User: A leucine flanked by a glutamate sits on a helix of the bacterial XisI protein, my target. How does this nanobody meet the surface around it?

Target: MDKLEKYRQILVSIVRKHAQYKPSHGKIECLCVCDQESDNYLLMDTGWDKTGRVHAVVFHLRIIDGKICIEWDGTERGITTELLELGVEKDDIILGFIRPEYRQFTDFSVA

Starting nanobody: QVQLQESGGGLVQPGGSLRLSCAASGTISSNDIVGWYRQAPGKERELVASILSADFLLYAESVEGRFTISRDNVKNTLYLQMNSLKPEDTAMYYCRDLDTNSWGQGTQVTVSS

Backbone model:
Amino acid sequence: MDKLEKYRQILVSIVRKHAQYKPSHGKIECLCVCDQESDNYLLMDTGWDKTGRVHAVVFHLRIIDGKICIEWDGTERGITTELLELGVEKDDIILGFIRPEYRQFTDFSVA
Amino acid sequence: QVQLQESGGGLVQPGGSLRLSCAASGTISSNDIVGWYRQAPGKERELVASILSADFLLYAESVEGRFTISRDNVKNTLYLQMNSLKPEDTAMYYCRDLDTNSWGQGTQVTVSS
């Protein structure tokens, strides 16, 4: 199995795992949005709570040029930790929520 | 809370085989991501193999073609068949349910002539 397909399945599995552990209670749903054609993998919360409308991306992951880009990560444990635990190489992880010029100061890929 | 218990480790010669088992005391959902990890002395714990889904098995490059992960949903048991063992496979092996973040206590595998 090639590396790109391995990464796609890892991302699908992560989105599904997080959706399982966020059961819909009352008026909030956890939605898995996995699009392998564009390589966009999102978990979203949507619904209502006491403050009004809830509509938020919990995390957003992409594959760009064979690397996994974390566009947003609202998880407590951190998506980078989960990726490393499933064997994703540090050099294949881009912290997309960090300005490109500051990425060189991380342990991960600049691009 | 799921409790996981590994068995089947031991001392084996290079080229030998072992089959590890991981029994769960609670229910492991058939959709849970499960896997085997290992840790050699002085090294970080690393992934060996995982079942991402019924259709997708993931292996570390160092064990691909030699190790086979499987599960028996009736027995609620995860397996690791290890063939063509090498000295560098020596480590404590742990099973894990990634969905519940549950770990077993570990079983030692030692490959030595």
């Amino acid at each position: 199995m090639d590396k790109l397909e391995k990464y796609r399945q890892i991302l699908v599995s992560i989105v599904r795992k997080h959706a399982q552990y966020k059961p819909s209670h009352g008026k909030i749903e956890c939605l898995c949005v996995c699009d392998q054609e564009s390589d966009n993998y999102l978990l979203m919360d949507t619904g209502w709570d006491k403050t009004g409308r809830v509509h938020a991306v919990v995390f957003h992951l992409r594959i760009i040029d064979g690397k996994i880009c974390i566009e947003w990560d609202g998880t407590e444990r951190g998506i980078t930790t989960e990726l490393l635990e499933l064997g994703v190489e540090k050099d294949d992880i881009i912290l997309g929520f960090i300005r490109p010029e500051y990425r060189q100061f991380t342990d991960f890929s600049v691009a | 809370q799921v409790q996981l218990q590994e068995s089947g480790g031991g001392l084996v010669q290079p080229g030998g085989s072992l089959r590890l088992s991981c029994a769960a005391s609670g229910t492991i959902s058939s959709n849970d991501i499960v896997g085997w990890y290992r840790q050699a002395p002085g090294k970080e714990r690393e992934l060996v193999a995982s079942i991402l889904s019924a259709d997708f098995l993931l292996y570390a490059e160092s064990v691909e073609g030699r190790f086979t992960i499987s599960r028996d949903n009736v027995k609620n048991t995860l397996y690791l068949q290890m063939n063509s063992l090498k000295p560098e496979d020596t480590a404590m092996y742990y099973c894990r349910d990634l969905d519940t973040n549950s770990w077993g206590q570990g079983t030692q595998v030692t490959v030595s002539s």

Advisor: That is target Leu86, covered by binder Leu47 and Leu98. Its neighbour Glu85 forms a salt bridge with binder Arg96 and a backbone hydrogen bond with binder Tyr37. Binder Ile33, Leu52, Phe56, Leu58 and Asp99 line the target's N-terminal stretch, from Met1 to Tyr21. Numbering is sequential along each chain, not by an antibody scheme. Every structure and effect on binding here is a model's prediction, presumably sensible but unmeasured.

User: With that as the template, what does Phe56Tyr do?

Advisor: The design ranks far worse. In CDR2, Phe56 rests against target Met1, Glu5 and Gln9, whereas tyrosine leaves the model without a reliable placement for the nanobody. The added hydroxyl may be hard to accommodate there.

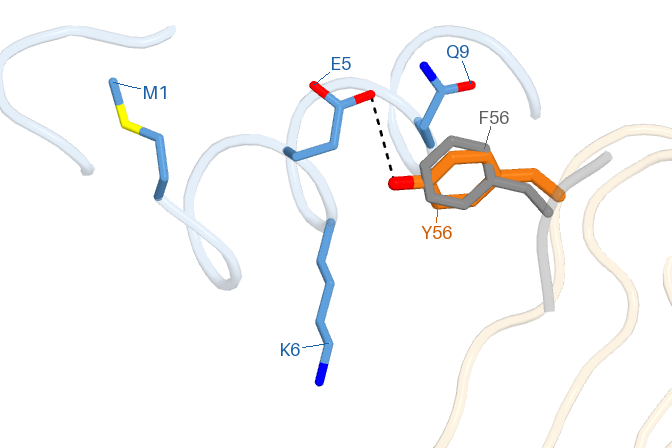
Phe56Tyr is shown with the old side chain gray, the new one orange, and target Met1, Glu5, Lys6 and Gln9 blue. Here and below, any dashes link polar atoms that lie close in one sampled model; the text counts only contacts that most of the models share.

User: What about Asn31Asp, Arg96Lys and Asn101Asp together?

Advisor: The modelled interface improves, and this becomes the template. In CDR3, Asn101 only grazes target Arg77, but Asp101 forms a salt bridge with it, despite lying near the negative target Glu85. Lys96 keeps the bridge to Glu85, and binder position 31 still just brushes target Gln20. The new charge pair plausibly helps, though no edit is isolated.

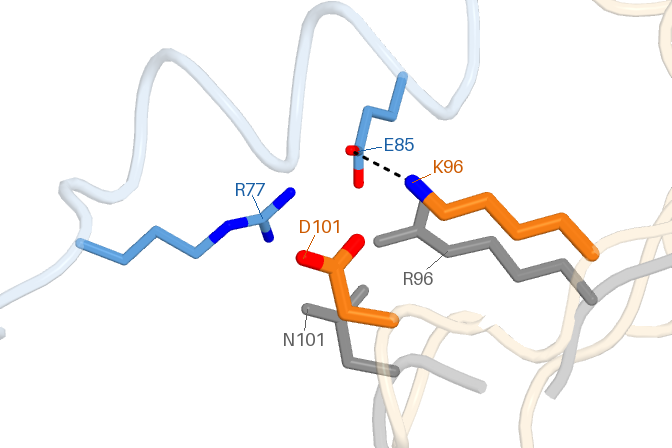
Arg96Lys and Asn101Asp appear with target Arg77 and Glu85.

User: And Ile33Tyr, Leu52Ala and Lys96Arg?

Advisor: By the model, this design is far less likely to bind. Ile33 in CDR1 lies against target Ser13 and Lys17, while Leu52 in CDR2 spans target Gln9, Ile10, Ser13 and Leu86. No dependable complex emerges afterwards. Alanine may leave a hollow, or tyrosine may crowd the helix.

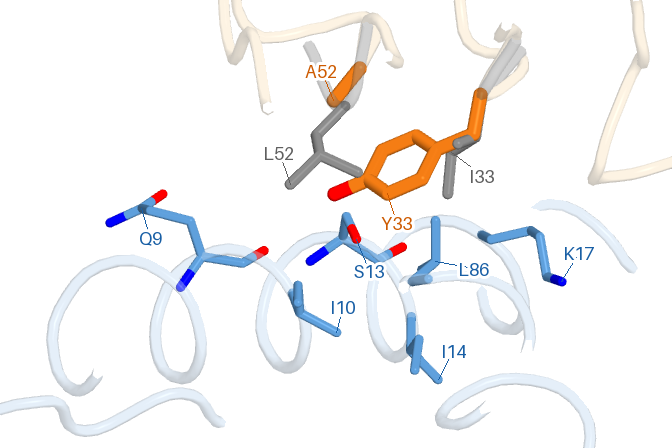
Ile33Tyr and Leu52Ala are overlaid on the template's pose near target Ile10, Ser13, Lys17 and Leu86.

User: How do Asp32Leu, Leu52Gly and Asp101Glu fare?

Advisor: They rank far worse, and the binding position becomes uncertain. Glycine removes the side chain that reaches target Ile10 and Leu86, and glutamate lengthens the partner of target Arg77. Either could matter, as could replacing Asp32, although it hardly meets target Gln20.

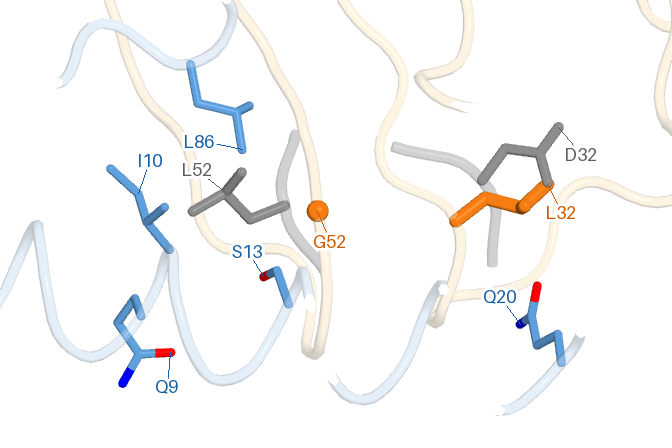
Leu52Gly and Asp32Leu are drawn with target Gln9, Ile10, Ser13, Gln20 and Leu86.

User: What happens with Lys96Tyr alone?

Advisor: A much weaker binder is expected. Lys96 pairs with target Glu85, albeit near the positive target Arg77. Tyrosine gives no trustworthy pose, which suggests that the salt bridge is worth more than relief from that repulsion, or that the ring fits poorly.

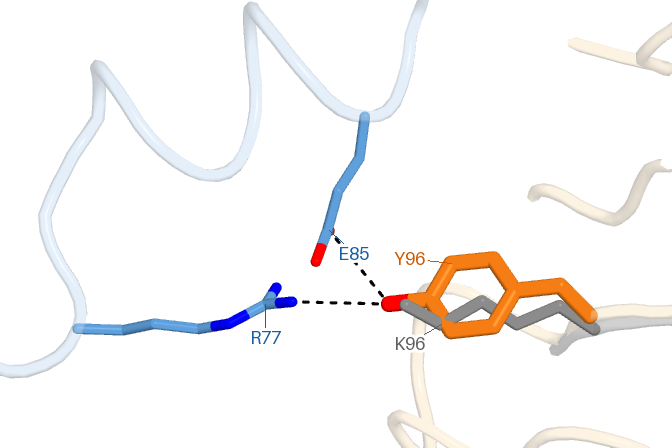
Lys96Tyr is shown beside target Arg77 and Glu85.

User: And Ser50Asn, Phe56Tyr and Tyr59Phe?

Advisor: This CDR2 combination ranks far worse, with no settled placement. In the template, Ser50 and Tyr59 only skim target Leu86 and Lys6 respectively, while Phe56 contacts target Met1 and Gln9. Given its earlier effect, Phe56Tyr could be enough to explain this.

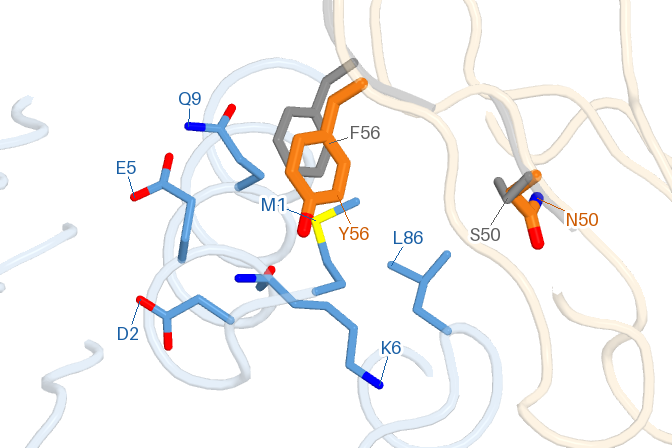
Phe56Tyr and Ser50Asn appear with target Met1, Glu5, Lys6, Gln9 and Leu86.

User: What does Asp99Asn do?

Advisor: It ranks better and joins the template. Both versions of this CDR3 residue lean on target Lys17 and hydrogen bond to target Gln20, so the contacts do not explain the preference for a neutral amide.

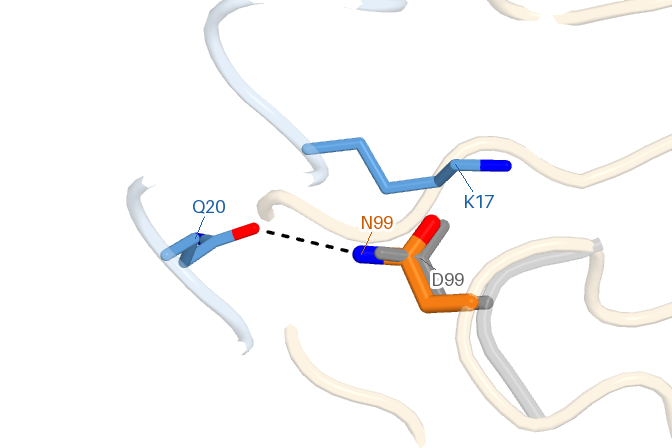
Asp99Asn is drawn beside target Lys17 and Gln20.

User: How about Leu98Phe?

Advisor: The modelled interface deteriorates. Leu98 in CDR3 sits on target Leu86, and phenylalanine touches Glu85 as well. The broader contact brings no benefit, perhaps because a rigid ring suits this spot poorly.

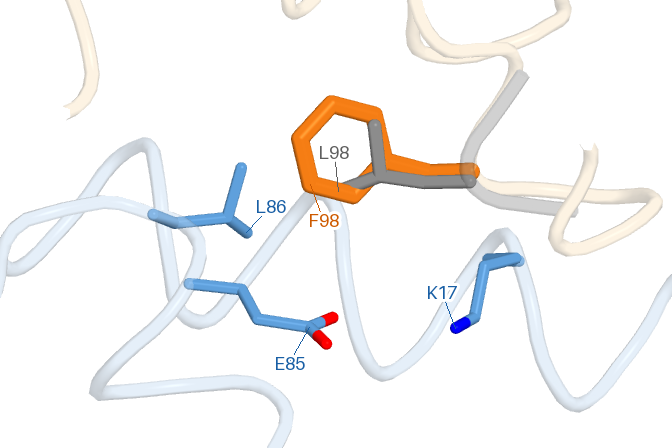
Leu98Phe is shown with target Lys17, Glu85 and Leu86.

User: And Phe56His?

Advisor: The model makes binding less likely. Histidine stays against target Gln9 and adds a hydrogen bond to it, but gives up phenylalanine's contact with target Met1. That nonpolar contact may be the more valuable one.

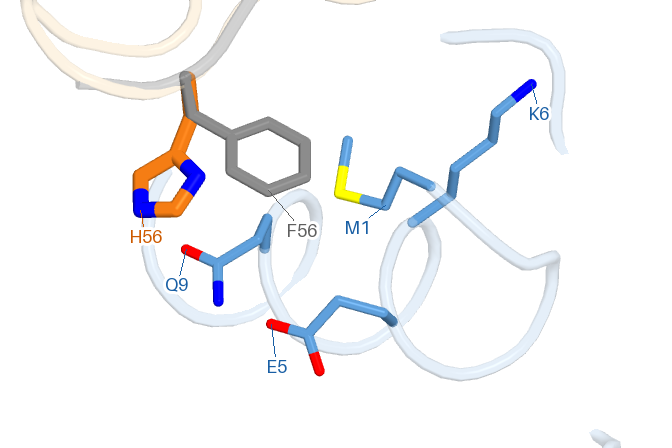
Phe56His appears among target Met1, Glu5, Lys6 and Gln9.

User: What comes of Lys96Arg, Leu98Met and Thr100Ser?

Advisor: The design is expected to be a stronger binder, and all three edits enter the template. Where leucine meets target Leu86, Met98 also reaches Lys17, Glu82 and Glu85. Arg96 keeps the Glu85 bridge, though near target Arg77, and binder position 100 has no consistent contact either way. Elsewhere, binder Phe56 gains target Glu5 and Lys6, and binder Asp101 is no longer close to Glu85. Flexible methionine may follow the surface better, but the credit cannot be separated.

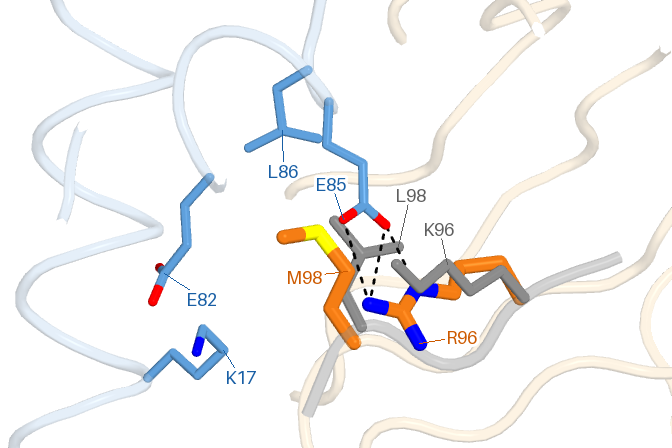
Leu98Met and Lys96Arg are drawn with target Lys17, Glu82, Glu85 and Leu86.

User: What about Met98Arg?

Advisor: It ranks far worse. Arginine still touches target Leu86 and makes a salt bridge with Glu85, but loses Glu82 and brings positive charge near Lys17. Binder Tyr37 and Leu52 also lose their packing against Glu85 and Leu86, and binder Asn99 loses a backbone hydrogen bond to target Tyr21. The new bridge apparently cannot repay that disturbance.

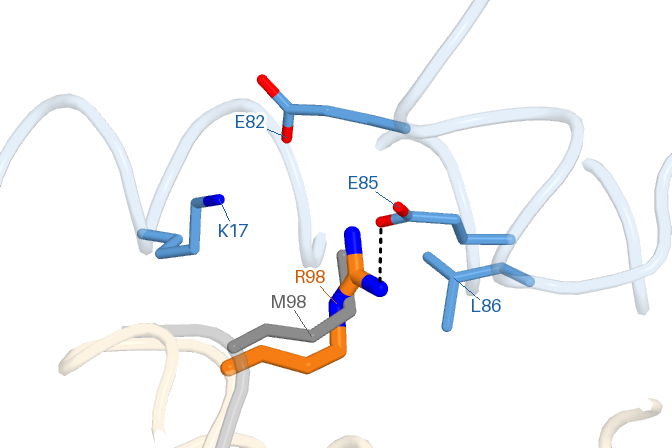
Met98Arg is shown among target Lys17, Glu82, Glu85 and Leu86.

User: And Met98Trp, Asn99Tyr and Asp101Gln?

Advisor: Binding becomes far less likely, by the model, which finds no convincing arrangement. Large rings replace Met98 over target Leu86 and Asn99 beside target Gln20, while glutamine removes the charge facing target Arg77. Crowding and lost polar pairing could both contribute.

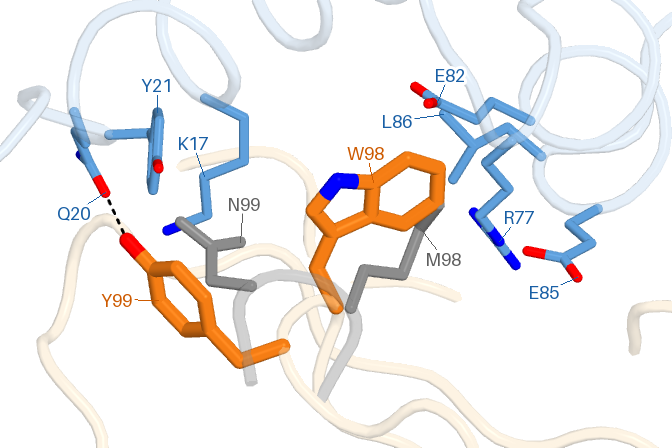
Met98Trp and Asn99Tyr appear with target Lys17, Gln20, Tyr21, Glu82, Glu85 and Leu86.

User: How do Ile33Leu, Leu52Trp and Arg96Lys compare?

Advisor: They rank far worse than the template, leaving the pose unresolved. Lys96 is tolerated in earlier designs, so suspicion falls on tryptophan overfilling Leu52's place between target Ile10 and Leu86, or on altered branching against target Ser13 and Lys17.

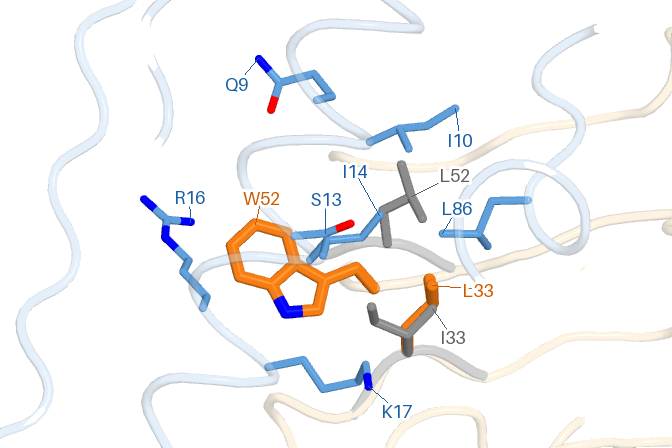
Leu52Trp and Ile33Leu are overlaid on the template's pose near target Ile10, Ser13, Lys17 and Leu86.

User: What does Leu58Phe do?

Advisor: The modelled interface deteriorates sharply. Leu58 in CDR2 nestles against target Lys6 and Ile10, but with phenylalanine the nanobody cannot be placed reliably. Both are hydrophobic, so size or shape is the likely difficulty.

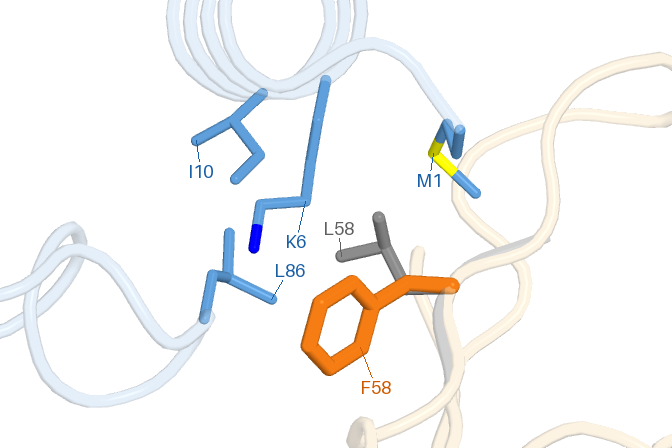
Leu58Phe is laid onto the template's pose beside target Met1, Lys6, Ile10 and Leu86.

User: And Ile33Leu, Leu58Ile and Met98Phe?

Advisor: This is expected to be a far weaker binder, and it has no clear pose. The side chains facing target Ser13, Ile10 and Leu86 stay nonpolar but change shape, suggesting that hydrophobicity alone is insufficient. Each edit's share is unknown.

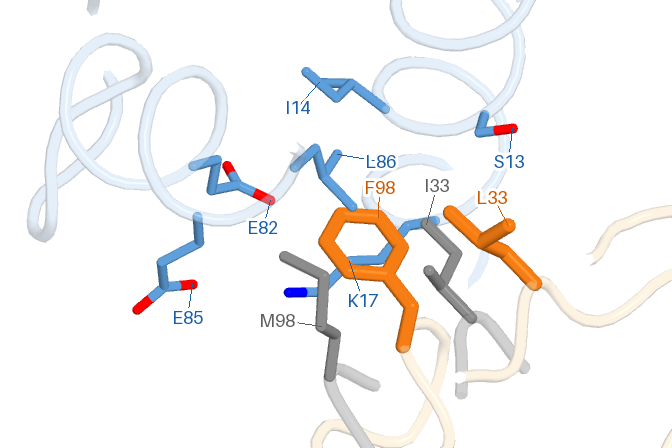
Met98Phe and Ile33Leu are drawn with target Ser13, Lys17, Glu82, Glu85 and Leu86.

User: How about Leu58Arg?

Advisor: That design ranks far worse. Leucine's fit against target Lys6 and Ile10 gives way to an uncertain complex. Arginine would put a long, positive side chain beside a lysine and a nonpolar residue, probably suiting neither.

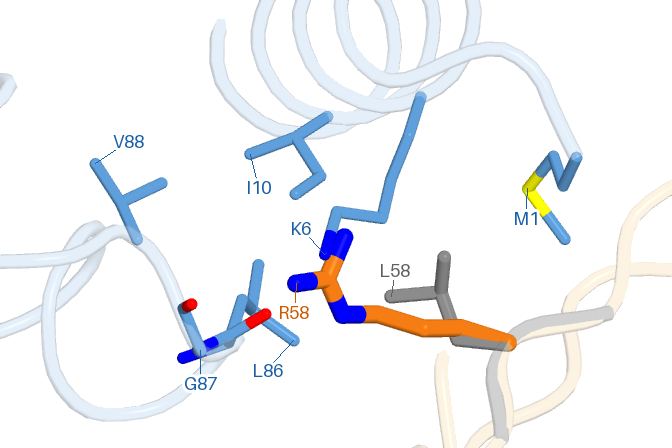
Leu58Arg is overlaid on the template's pose near target Met1, Lys6, Ile10 and Leu86.

User: What about Leu57Phe, Leu58Lys and Asn99Thr?

Advisor: The model rates it much less likely to bind and offers no firm placement. Lys58 may repeat arginine's mismatch with target Lys6, and threonine may miss Asn99's hydrogen bond to target Gln20. Leu57 only grazes target Met1, so its role is unclear.

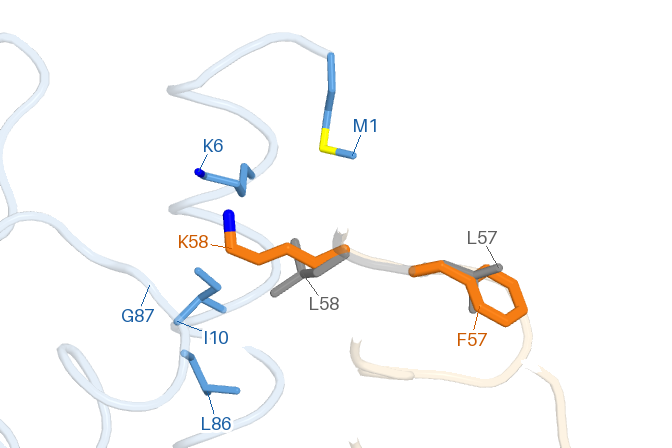
Leu58Lys and Leu57Phe are laid onto the template's pose beside target Met1, Lys6 and Ile10.

User: And Asn99Asp?

Advisor: It ranks worse. Aspartate stays against target Lys17 but loses the hydrogen bond to Gln20 and the backbone hydrogen bond to Tyr21. The amide is thus favored in two backgrounds, even though a nearby lysine might seem to invite an acid.

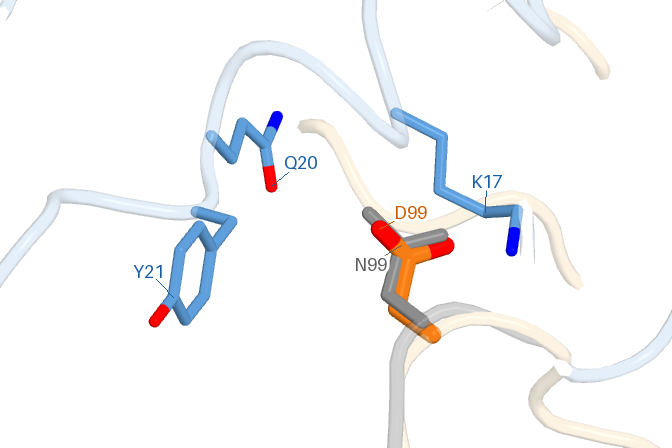
Asn99Asp appears with target Lys17, Gln20 and Tyr21.

User: What do Phe56Tyr, Arg96Lys and Asn99Met give?

Advisor: The modelled interface deteriorates greatly. Tyr56 keeps target Gln9 but loses Met1, Glu5 and Lys6. Met99 rests on target Gln20 and Tyr21 without asparagine's hydrogen bonds, while Lys96 retains the Glu85 bridge. New hydrogen bonds from binder Ser29 and Leu52 to target Gln20 and Ser13 apparently do not compensate.

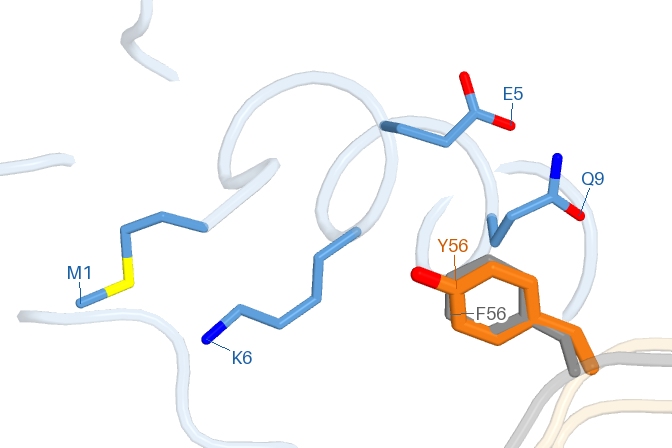
Phe56Tyr is drawn beside target Met1, Glu5, Lys6 and Gln9.

User: Which design is best overall?

Advisor: The template carrying Asn31Asp, Leu98Met, Asp99Asn, Thr100Ser and Asn101Asp, with the original Arg96 restored. It ranks far better than the start, and its interface is predicted with confidence.

Final nanobody: QVQLQESGGGLVQPGGSLRLSCAASGTISSDDIVGWYRQAPGKERELVASILSADFLLYAESVEGRFTISRDNVKNTLYLQMNSLKPEDTAMYYCRDMNSDSWGQGTQVTVSS

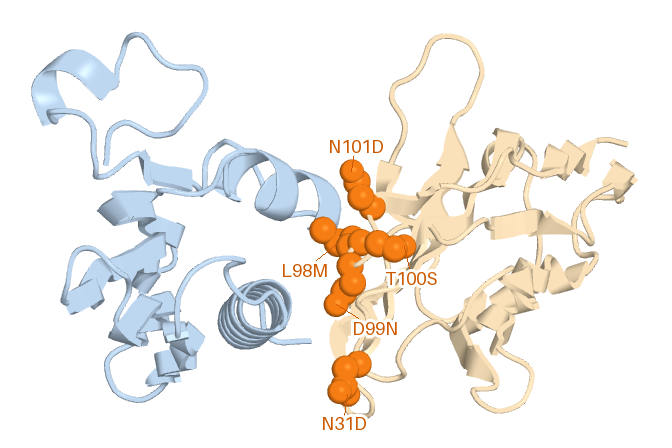
The whole complex shows the target in pale blue and the binder in pale orange, with side chains that differ from the start as orange spheres.

User: So what does this target want from a binder?

Advisor: The predictions favor closely fitted nonpolar side chains along its N-terminal helix: binder Ile33, Leu52, Phe56 and Leu58. Single edits support this at 56 and 58, while 33 and 52 change only in combinations. Around target Glu85 and Leu86, the favored design keeps framework Tyr37 and Leu47 and uses a flexible, uncharged Met98.

For the polar contacts, they favor arginine or lysine at binder 96 for target Glu85, asparagine at 99 for target Gln20 and Tyr21, and probably aspartate at 101 for target Arg77. They argue against tyrosine or histidine at 56, tyrosine at 96, rings or positive charges at 58 and 98, and, less certainly, much smaller or larger side chains at 52.